Q: The target is a CSD domain-containing protein from an Acidimicrobiaceae bacterium.

Target sequence: MSEEIGTVIWFDQKKGFGFVKVLTPDSEFLNKEVFVHYSNIEAESSFKKLYPGESVSLNVEKNPEGSDKEFSSSNIRGVLGLPLLVDNQDYIYRPIKKRKDNEVGGQEEDESTQEE

Starting nanobody, numbered sequentially: DVQLVESGGGLVQAGGSLRVSCAASGRTRRTVLMGWFRQAPGKEREFVAAIIVLLRTTYYADSVKGRFTISRDSAKNTVYLQMNSLKPEDTAVYYCAAQDYGRDIDEYDENSYDYWGQGTQVTVSS

Predicted structure:
Amino acid sequence: MSEEIGTVIWFDQKKGFGFVKVLTPDSEFLNKEVFVHYSNIEAESSFKKLYPGESVSLNVEKNPEGSDKEFSSSNIRGVLGLPLLVDNQDYIYRPIKKRKDNEVGGQEEDESTQEE
Amino acid sequence: DVQLVESGGGLVQAGGSLRVSCAASGRTRRTVLMGWFRQAPGKEREFVAAIIVLLRTTYYADSVKGRFTISRDSAKNTVYLQMNSLKPEDTAVYYCAAQDYGRDIDEYDENSYDYWGQGTQVTVSS
Repeated sequence: MSEEIGTVIWFDQKKGFGFVKVLTPDSEFLNKEVFVHYSNIEAESSFKKLYPGESVSLNVEKNPEGSDKEFSSSNIRGVLGLPLLVDNQDYIYRPIKKRKDNEVGGQEEDESTQEE
Repeated sequence: DVQLVESGGGLVQAGGSLRVSCAASGRTRRTVLMGWFRQAPGKEREFVAAIIVLLRTTYYADSVKGRFTISRDSAKNTVYLQMNSLKPEDTAVYYCAAQDYGRDIDEYDENSYDYWGQGTQVTVSS
């Protein structure tokens, strides 16, 4: 288990999982895409979610060959003890989908119930 | 890219069982969803079953619940559809499909899937 810092690449809030890219300098995991599950997110909010582009600290471990997940993660939390974006009481974060060519605007995403 | 190859289709008597397989190869490490769709002659392609491969959560169309089981062999990177208590209305070409991460998962929507196999014919006789 190795303590790492990374950025959230993608997170499906309804399904409760996603991927973090490790950015810790000189880490054996640098640039690896690591599976993250909502049950391992250390948040005060009842909705355990991450946002694309969010920075996180997490523990990472390489799984045995042949595993569905190349890496496991745990203790997903704010960097340096800072709150995760979901726990920020002063601001609401509204991810807006970037439009494709010739499309109009983005829309707010619904914060729906996570699956168990 | 990801390549999907179905196998195991065939002719079976009503009430019988059949297992179809979908082997995935290529750049599969970003694949988060695999599913089965089917298309009977003269009908639209319809959702059958799906699995979120990293969570092993499964989904089924109402018409197949209790009769069909989707499963995965991670060592072989293969998804199976076990079809029991088969009925003539299950006759169709069965397609395997997969979705890479990056978009919201919608397991029921064929347009959410990025990769498709060639299909395998399942025929259920009376």

All structures and outcomes here are computed, not measured.

The first swap is Tyr101Phe, in CDR3. Tyr101 packs against target Ile9, Trp10 and Phe19 and hydrogen-bonds to Glu33. Is predicted binding stronger or weaker?

A: Stronger, so this becomes the running best. Phe101 gives up the hydrogen bond but still rests on target Trp10 and Phe19. This greasy patch probably suits a ring without a hydroxyl.

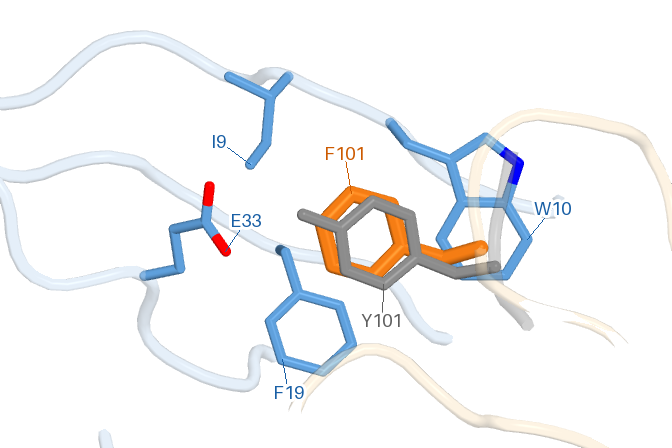
Tyr101Phe beside target Ile9, Trp10, Phe19 and Glu33, with the old side chain gray, the new orange and the target blue. Dashes in these pictures mark polar contacts in a single prediction; only those that persist from model to model count as bonds in the text.

Q: In CDR2, Leu55 sits against target Phe17 and Phe35. Can Leu55Ile out-bind the running best in the model?

A: No, it ties, and Leu55 stays. Isoleucine touches the same rings, so similar hydrophobic bulk seems to serve equally well.

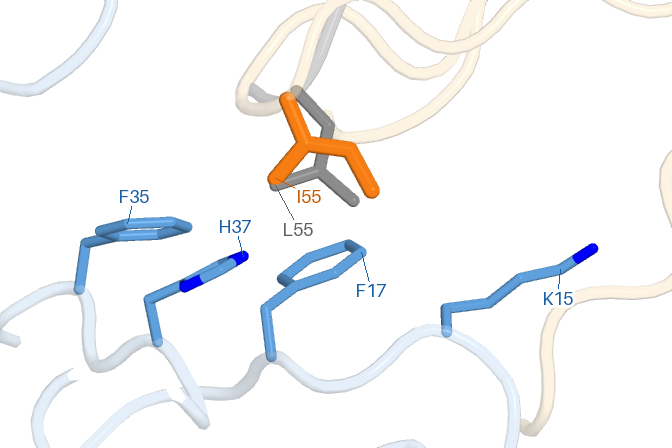
Leu55Ile with target Lys15, Phe17, Phe35 and His37.

Q: Val32, in CDR1, contacts target Trp10 and Phe17. Does Val32Met leave the target bound more firmly, as modelled?

A: No, far less firmly. Met32 lies on target Phe17 and Phe19, and both it and binder Ile105 lose Trp10. The longer side chain may crowd this aromatic surface.

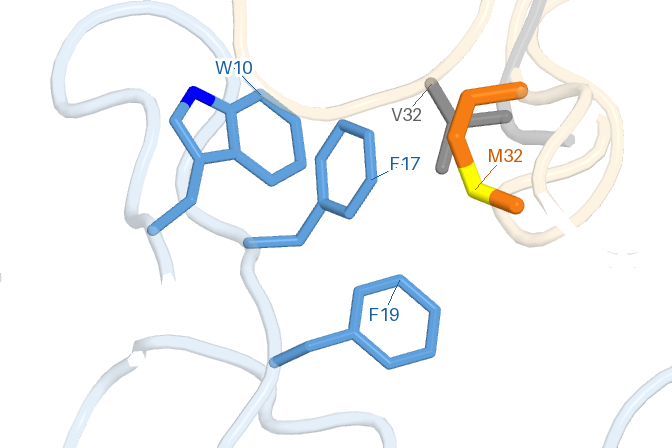
Val32Met with target Trp10, Phe17 and Phe19.

Q: Leu55Phe replaces the leucine on target Phe17 and Phe35. Is expected binding stronger or weaker?

A: Weaker. Phe55 adds target His37, but binder Val53, Leu54 and Arg72 stop packing against target Asp68. The ring may be too bulky for the loop to sit well.

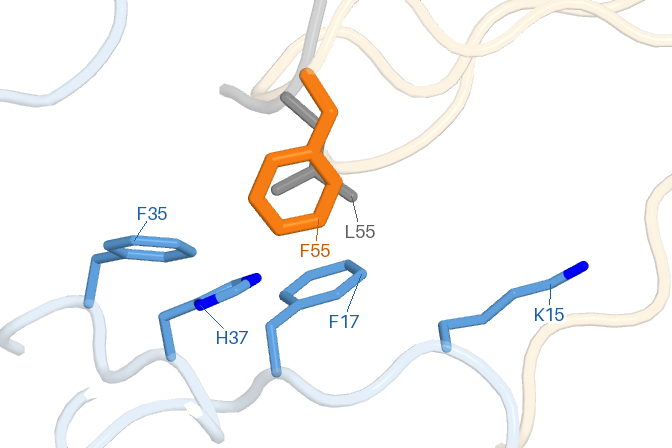
Leu55Phe with target Lys15, Phe17, Phe35 and His37.

Q: Arg103, in CDR3, makes a backbone hydrogen bond to target Trp10. Is Arg103Leu predicted to beat the running best?

A: No, it falls far short. Leu103 lies against target Pro95, Ile96 and Lys97 instead, and binder Leu54 and Tyr59 lose their hydrogen bonds. Leucine's search for nonpolar neighbors may pull the pose askew.

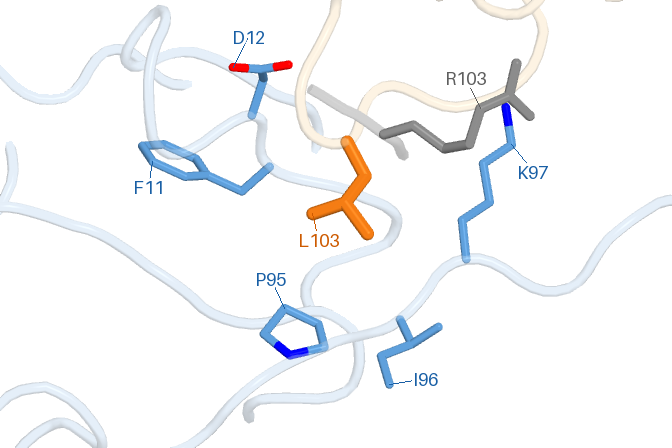
Arg103Leu, with the old binder overlaid on the new pose, near target Phe11, Asp12, Pro95, Ile96 and Lys97.

Q: Arg30 in CDR1 forms a salt bridge with target Glu33, and Tyr59 in CDR2 hydrogen-bonds to target Lys15. Is the modelled hold firmer with Arg30Leu + Tyr59Val?

A: No, less firm. Leu30 packs against target Phe19 and Glu33, binder Arg29 takes up the bridge, and Val59 has no lasting contact. Losing either polar side chain could be responsible.

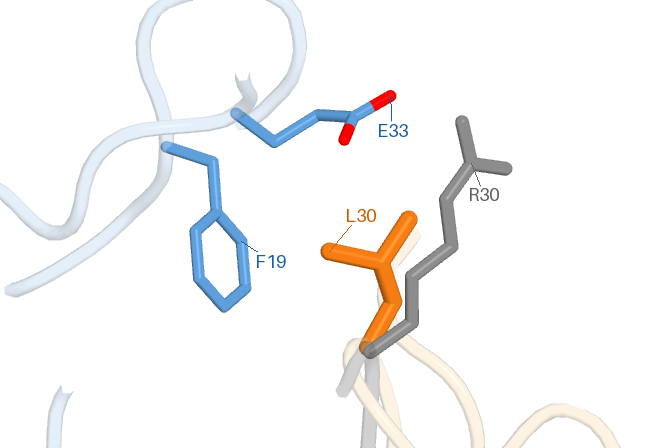
Arg30Leu with target Phe19 and Glu33.

Q: Val53 in CDR2 touches target Asp68. Ile105 in CDR3 packs against target Trp10, Lys15 and Phe17, with a backbone bond to Asp12. Is Val53Phe + Ile105Val predicted stronger or weaker?

A: Much weaker. Phe53 only grazes target Asp68, while Val105 keeps isoleucine's partners. The contacts don't explain so large a drop.

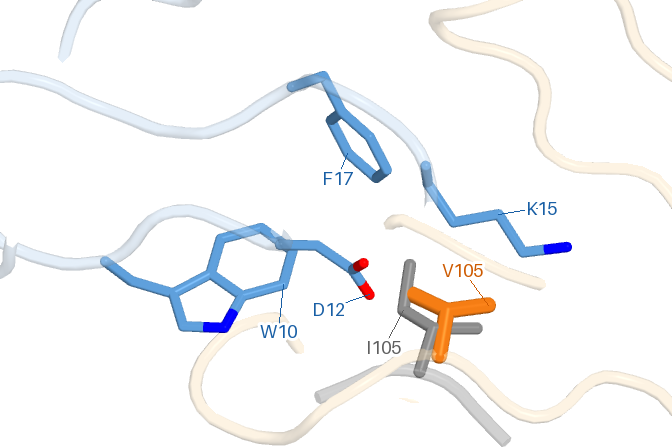
Ile105Val with target Trp10, Asp12, Lys15 and Phe17.

Q: Can Val53Leu, changing just that valine on target Asp68, out-bind the running best in the model?

A: Yes, it can, and it joins Phe101 in the running best. Leu53 hardly reaches target Asp68, but binder Val32 gains target Phe19. The benefit may be indirect, through how the loops settle.

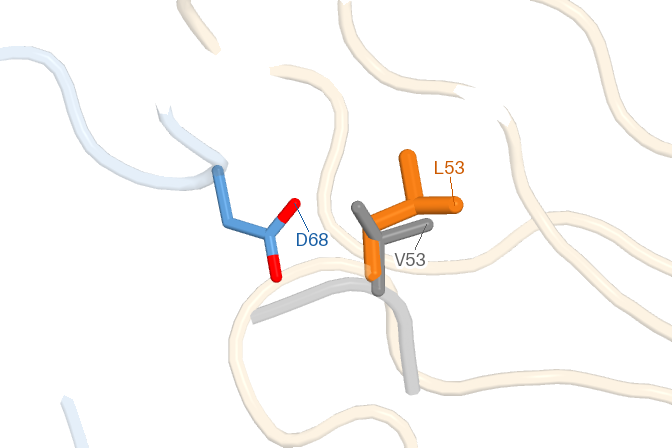
Val53Leu with target Asp68.

Q: Gly102, in CDR3, has a backbone hydrogen bond to target Lys97. Is Gly102Lys expected to hold the target more firmly?

A: No, much less firmly. The Lys102 backbone bonds to target Trp10 instead, and binder Arg103 loses its bond there. A side chain seems to rearrange the loop, outweighing a new salt bridge from binder Asp104 to target Lys97.

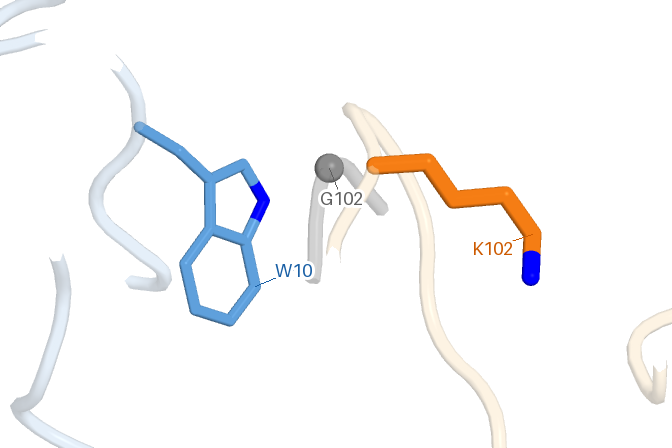
Gly102Lys with target Trp10.

Q: Arg103Asn + Ile105Ala changes the arginine bonded to target Trp10 and the isoleucine against target Trp10, Asp12, Lys15 and Phe17. Is computed binding stronger or weaker?

A: Far weaker. Asn103 hydrogen-bonds to target Lys97, and Ala105 keeps only Lys15. Uncovering the target's rings is a plausible cause, though the swaps aren't separated here.

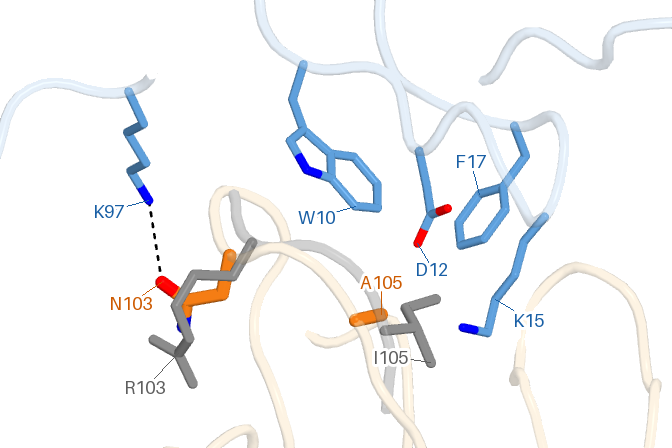
Arg103Asn + Ile105Ala with target Trp10, Asp12, Lys15, Phe17 and Lys97.

Q: Beside Arg103 and its bond to target Trp10, binder Asp104 sits near the like-charged target Asp12. Can Arg103Ser + Asp104Gly top the running best in the prediction?

A: No, it falls well short. Both new residues only brush the target, and the backbone bond is gone. A looser loop may cost more than relieving the repulsion gains.

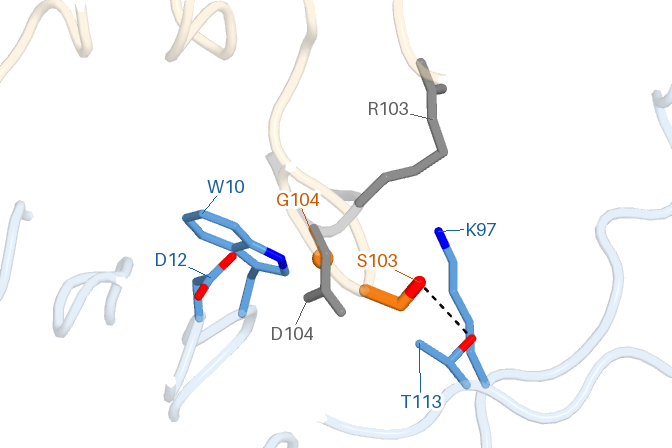
Arg103Ser + Asp104Gly with target Trp10, Asp12, Lys97 and Thr113.

Q: Arg29 in CDR1 now pairs with target Glu70, and Tyr59 bonds to target Lys15. Does Arg29Lys + Tyr59Arg give a firmer predicted grip?

A: No, a looser one. Lys29 keeps the salt bridge, but Arg59 puts a positive charge beside target Lys15. That repulsion is the likelier cause.

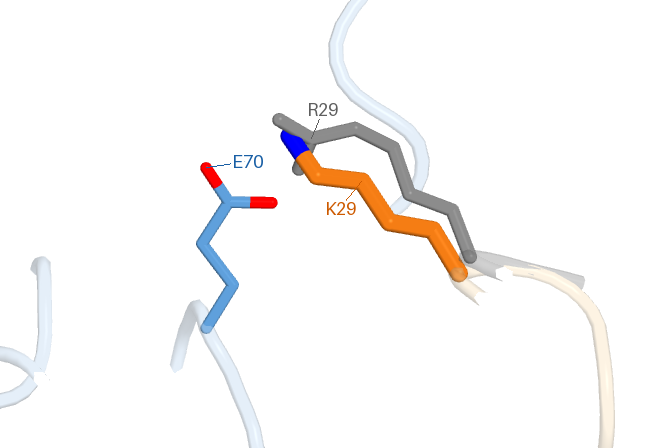
Arg29Lys with target Glu70.

Q: Leu54, in CDR2, packs against target Phe19, Phe35 and Lys69, with a backbone bond to Lys69. Is Leu54Phe modelled as stronger or weaker?

A: Neither; about equal, so Leu54 stays. Phe54 makes the same contacts, suggesting that the site accepts extra bulk without rewarding it.

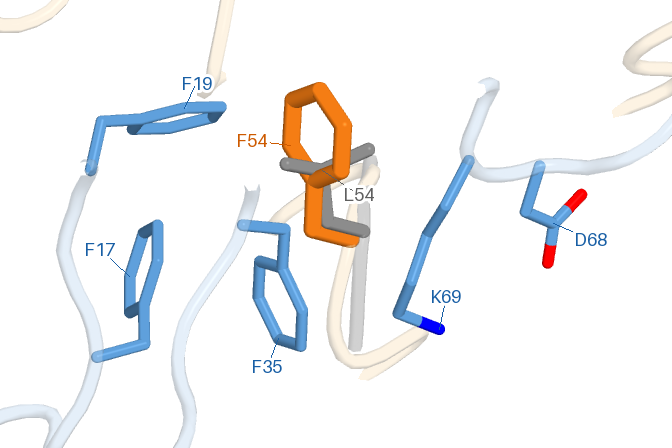
Leu54Phe with target Phe17, Phe19, Phe35, Asp68 and Lys69.

Q: Leu55 covers target Phe17 and Phe35, and neighboring Arg56 forms a salt bridge with target Asp68. Is Leu55Ser + Arg56Phe expected to out-bind the running best?

A: No, it falls far short. The predicted placement is too uncertain to read contacts from. Removing a hydrophobic contact and a charge pair together may leave CDR2 poorly anchored.

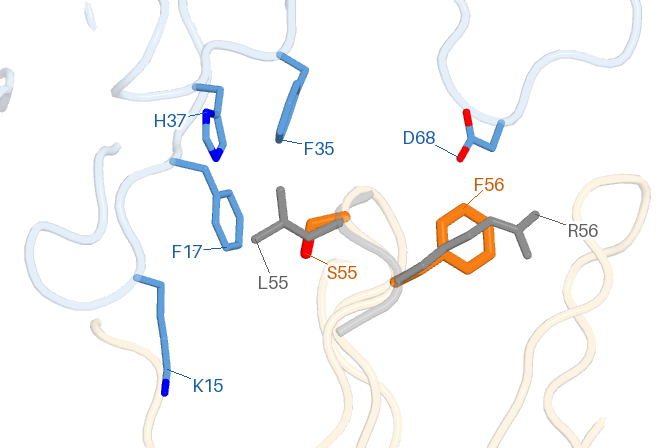
Leu55Ser + Arg56Phe with target Lys15, Phe17, Phe35, His37 and Asp68.

Q: Gly102Gln replaces the glycine bonded to target Lys97. Is the target held more firmly in the model?

A: No, less firmly. Gln102 loses that bond and just skims target Trp10, to which the binder's Phe101 backbone now bonds. Even an uncharged side chain seems to shift the loop.

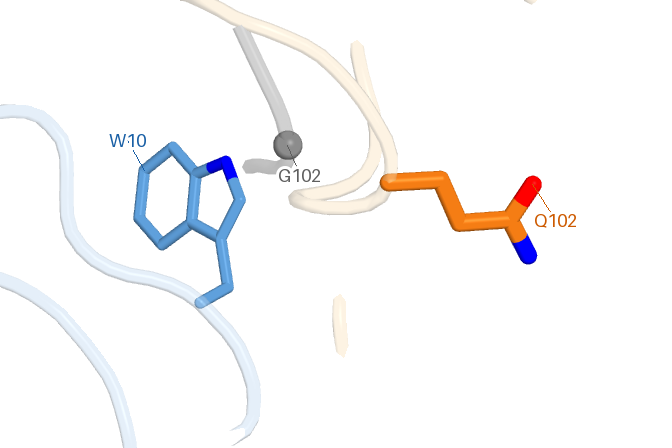
Gly102Gln with target Trp10.

Q: Leu54Pro + Arg103Asn changes the leucine on target Phe19, Phe35 and Lys69 and the arginine bonded to target Trp10. Is predicted binding stronger or weaker?

A: Stronger, and both swaps enter the running best. Pro54 packs against target Phe17, Phe35 and Lys69, keeping the backbone bond. Asn103 retains the bond to target Trp10 and adds one to Lys97. Proline may stiffen CDR2 while asparagine secures CDR3, but neither can be credited alone. The result also points toward Ile105Ala as the trouble in the earlier Asn103 design.

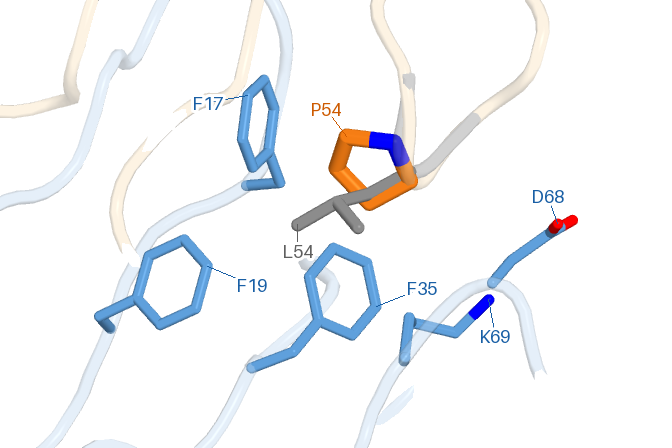
Leu54Pro with target Phe17, Phe19, Phe35, Asp68 and Lys69.

Q: Gly102 still bonds through its backbone to target Lys97. Can Gly102Arg out-bind the new running best, as computed?

A: No, it falls far short. Arg102 keeps that bond, but binder Asn103 loses its bonds to target Trp10 and Lys97. As with lysine and glutamine, the loop appears to need glycine's small size or backbone freedom.

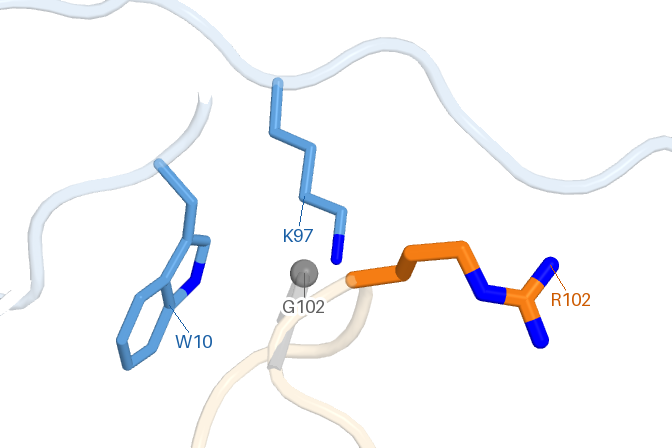
Gly102Arg with target Trp10 and Lys97.

Q: Which design is best overall?

A: The one carrying Val53Leu + Leu54Pro + Tyr101Phe + Arg103Asn. It is predicted to bind far more strongly than the start, with a confidently modelled interface.

Its sequence: DVQLVESGGGLVQAGGSLRVSCAASGRTRRTVLMGWFRQAPGKEREFVAAIILPLRTTYYADSVKGRFTISRDSAKNTVYLQMNSLKPEDTAVYYCAAQDFGNDIDEYDENSYDYWGQGTQVTVSS

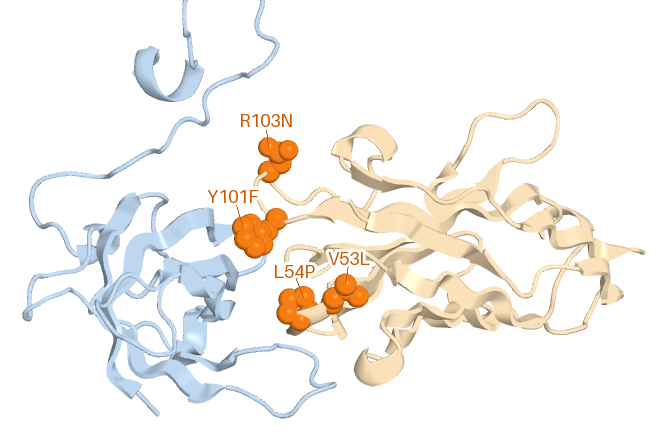
The final complex, with the target pale blue, the binder pale orange and the changed side chains as orange spheres.

Q: What does this target want from a binder?

A: The predictions favor well-fitted hydrophobic cover for the target's Trp10, Phe17, Phe19 and Phe35. On the binder, that means a compact Val32, leucine or isoleucine at 55, Phe101 and Ile105, along with Ile52. Position 54 accepts leucine, phenylalanine or, alongside Asn103, proline. Leucine is favored at 53 despite making little direct contact.

Polar partners surround this core. Binder Arg29 and Arg30 meet target Glu70 and Glu33, binder Arg56 and Arg72 meet target Asp68, and binder Tyr59 and Glu107 meet target Lys15. In CDR3, Gly102 and Asn103 hold target Lys97 and Trp10 through hydrogen bonds.

The predictions disfavor replacing Gly102, adding bulk at 32 or 55, and putting leucine at 103. Paired swaps suggest, less certainly, avoiding a smaller residue at 105, a positive charge at 59, and the joint loss of Leu55 and Arg56.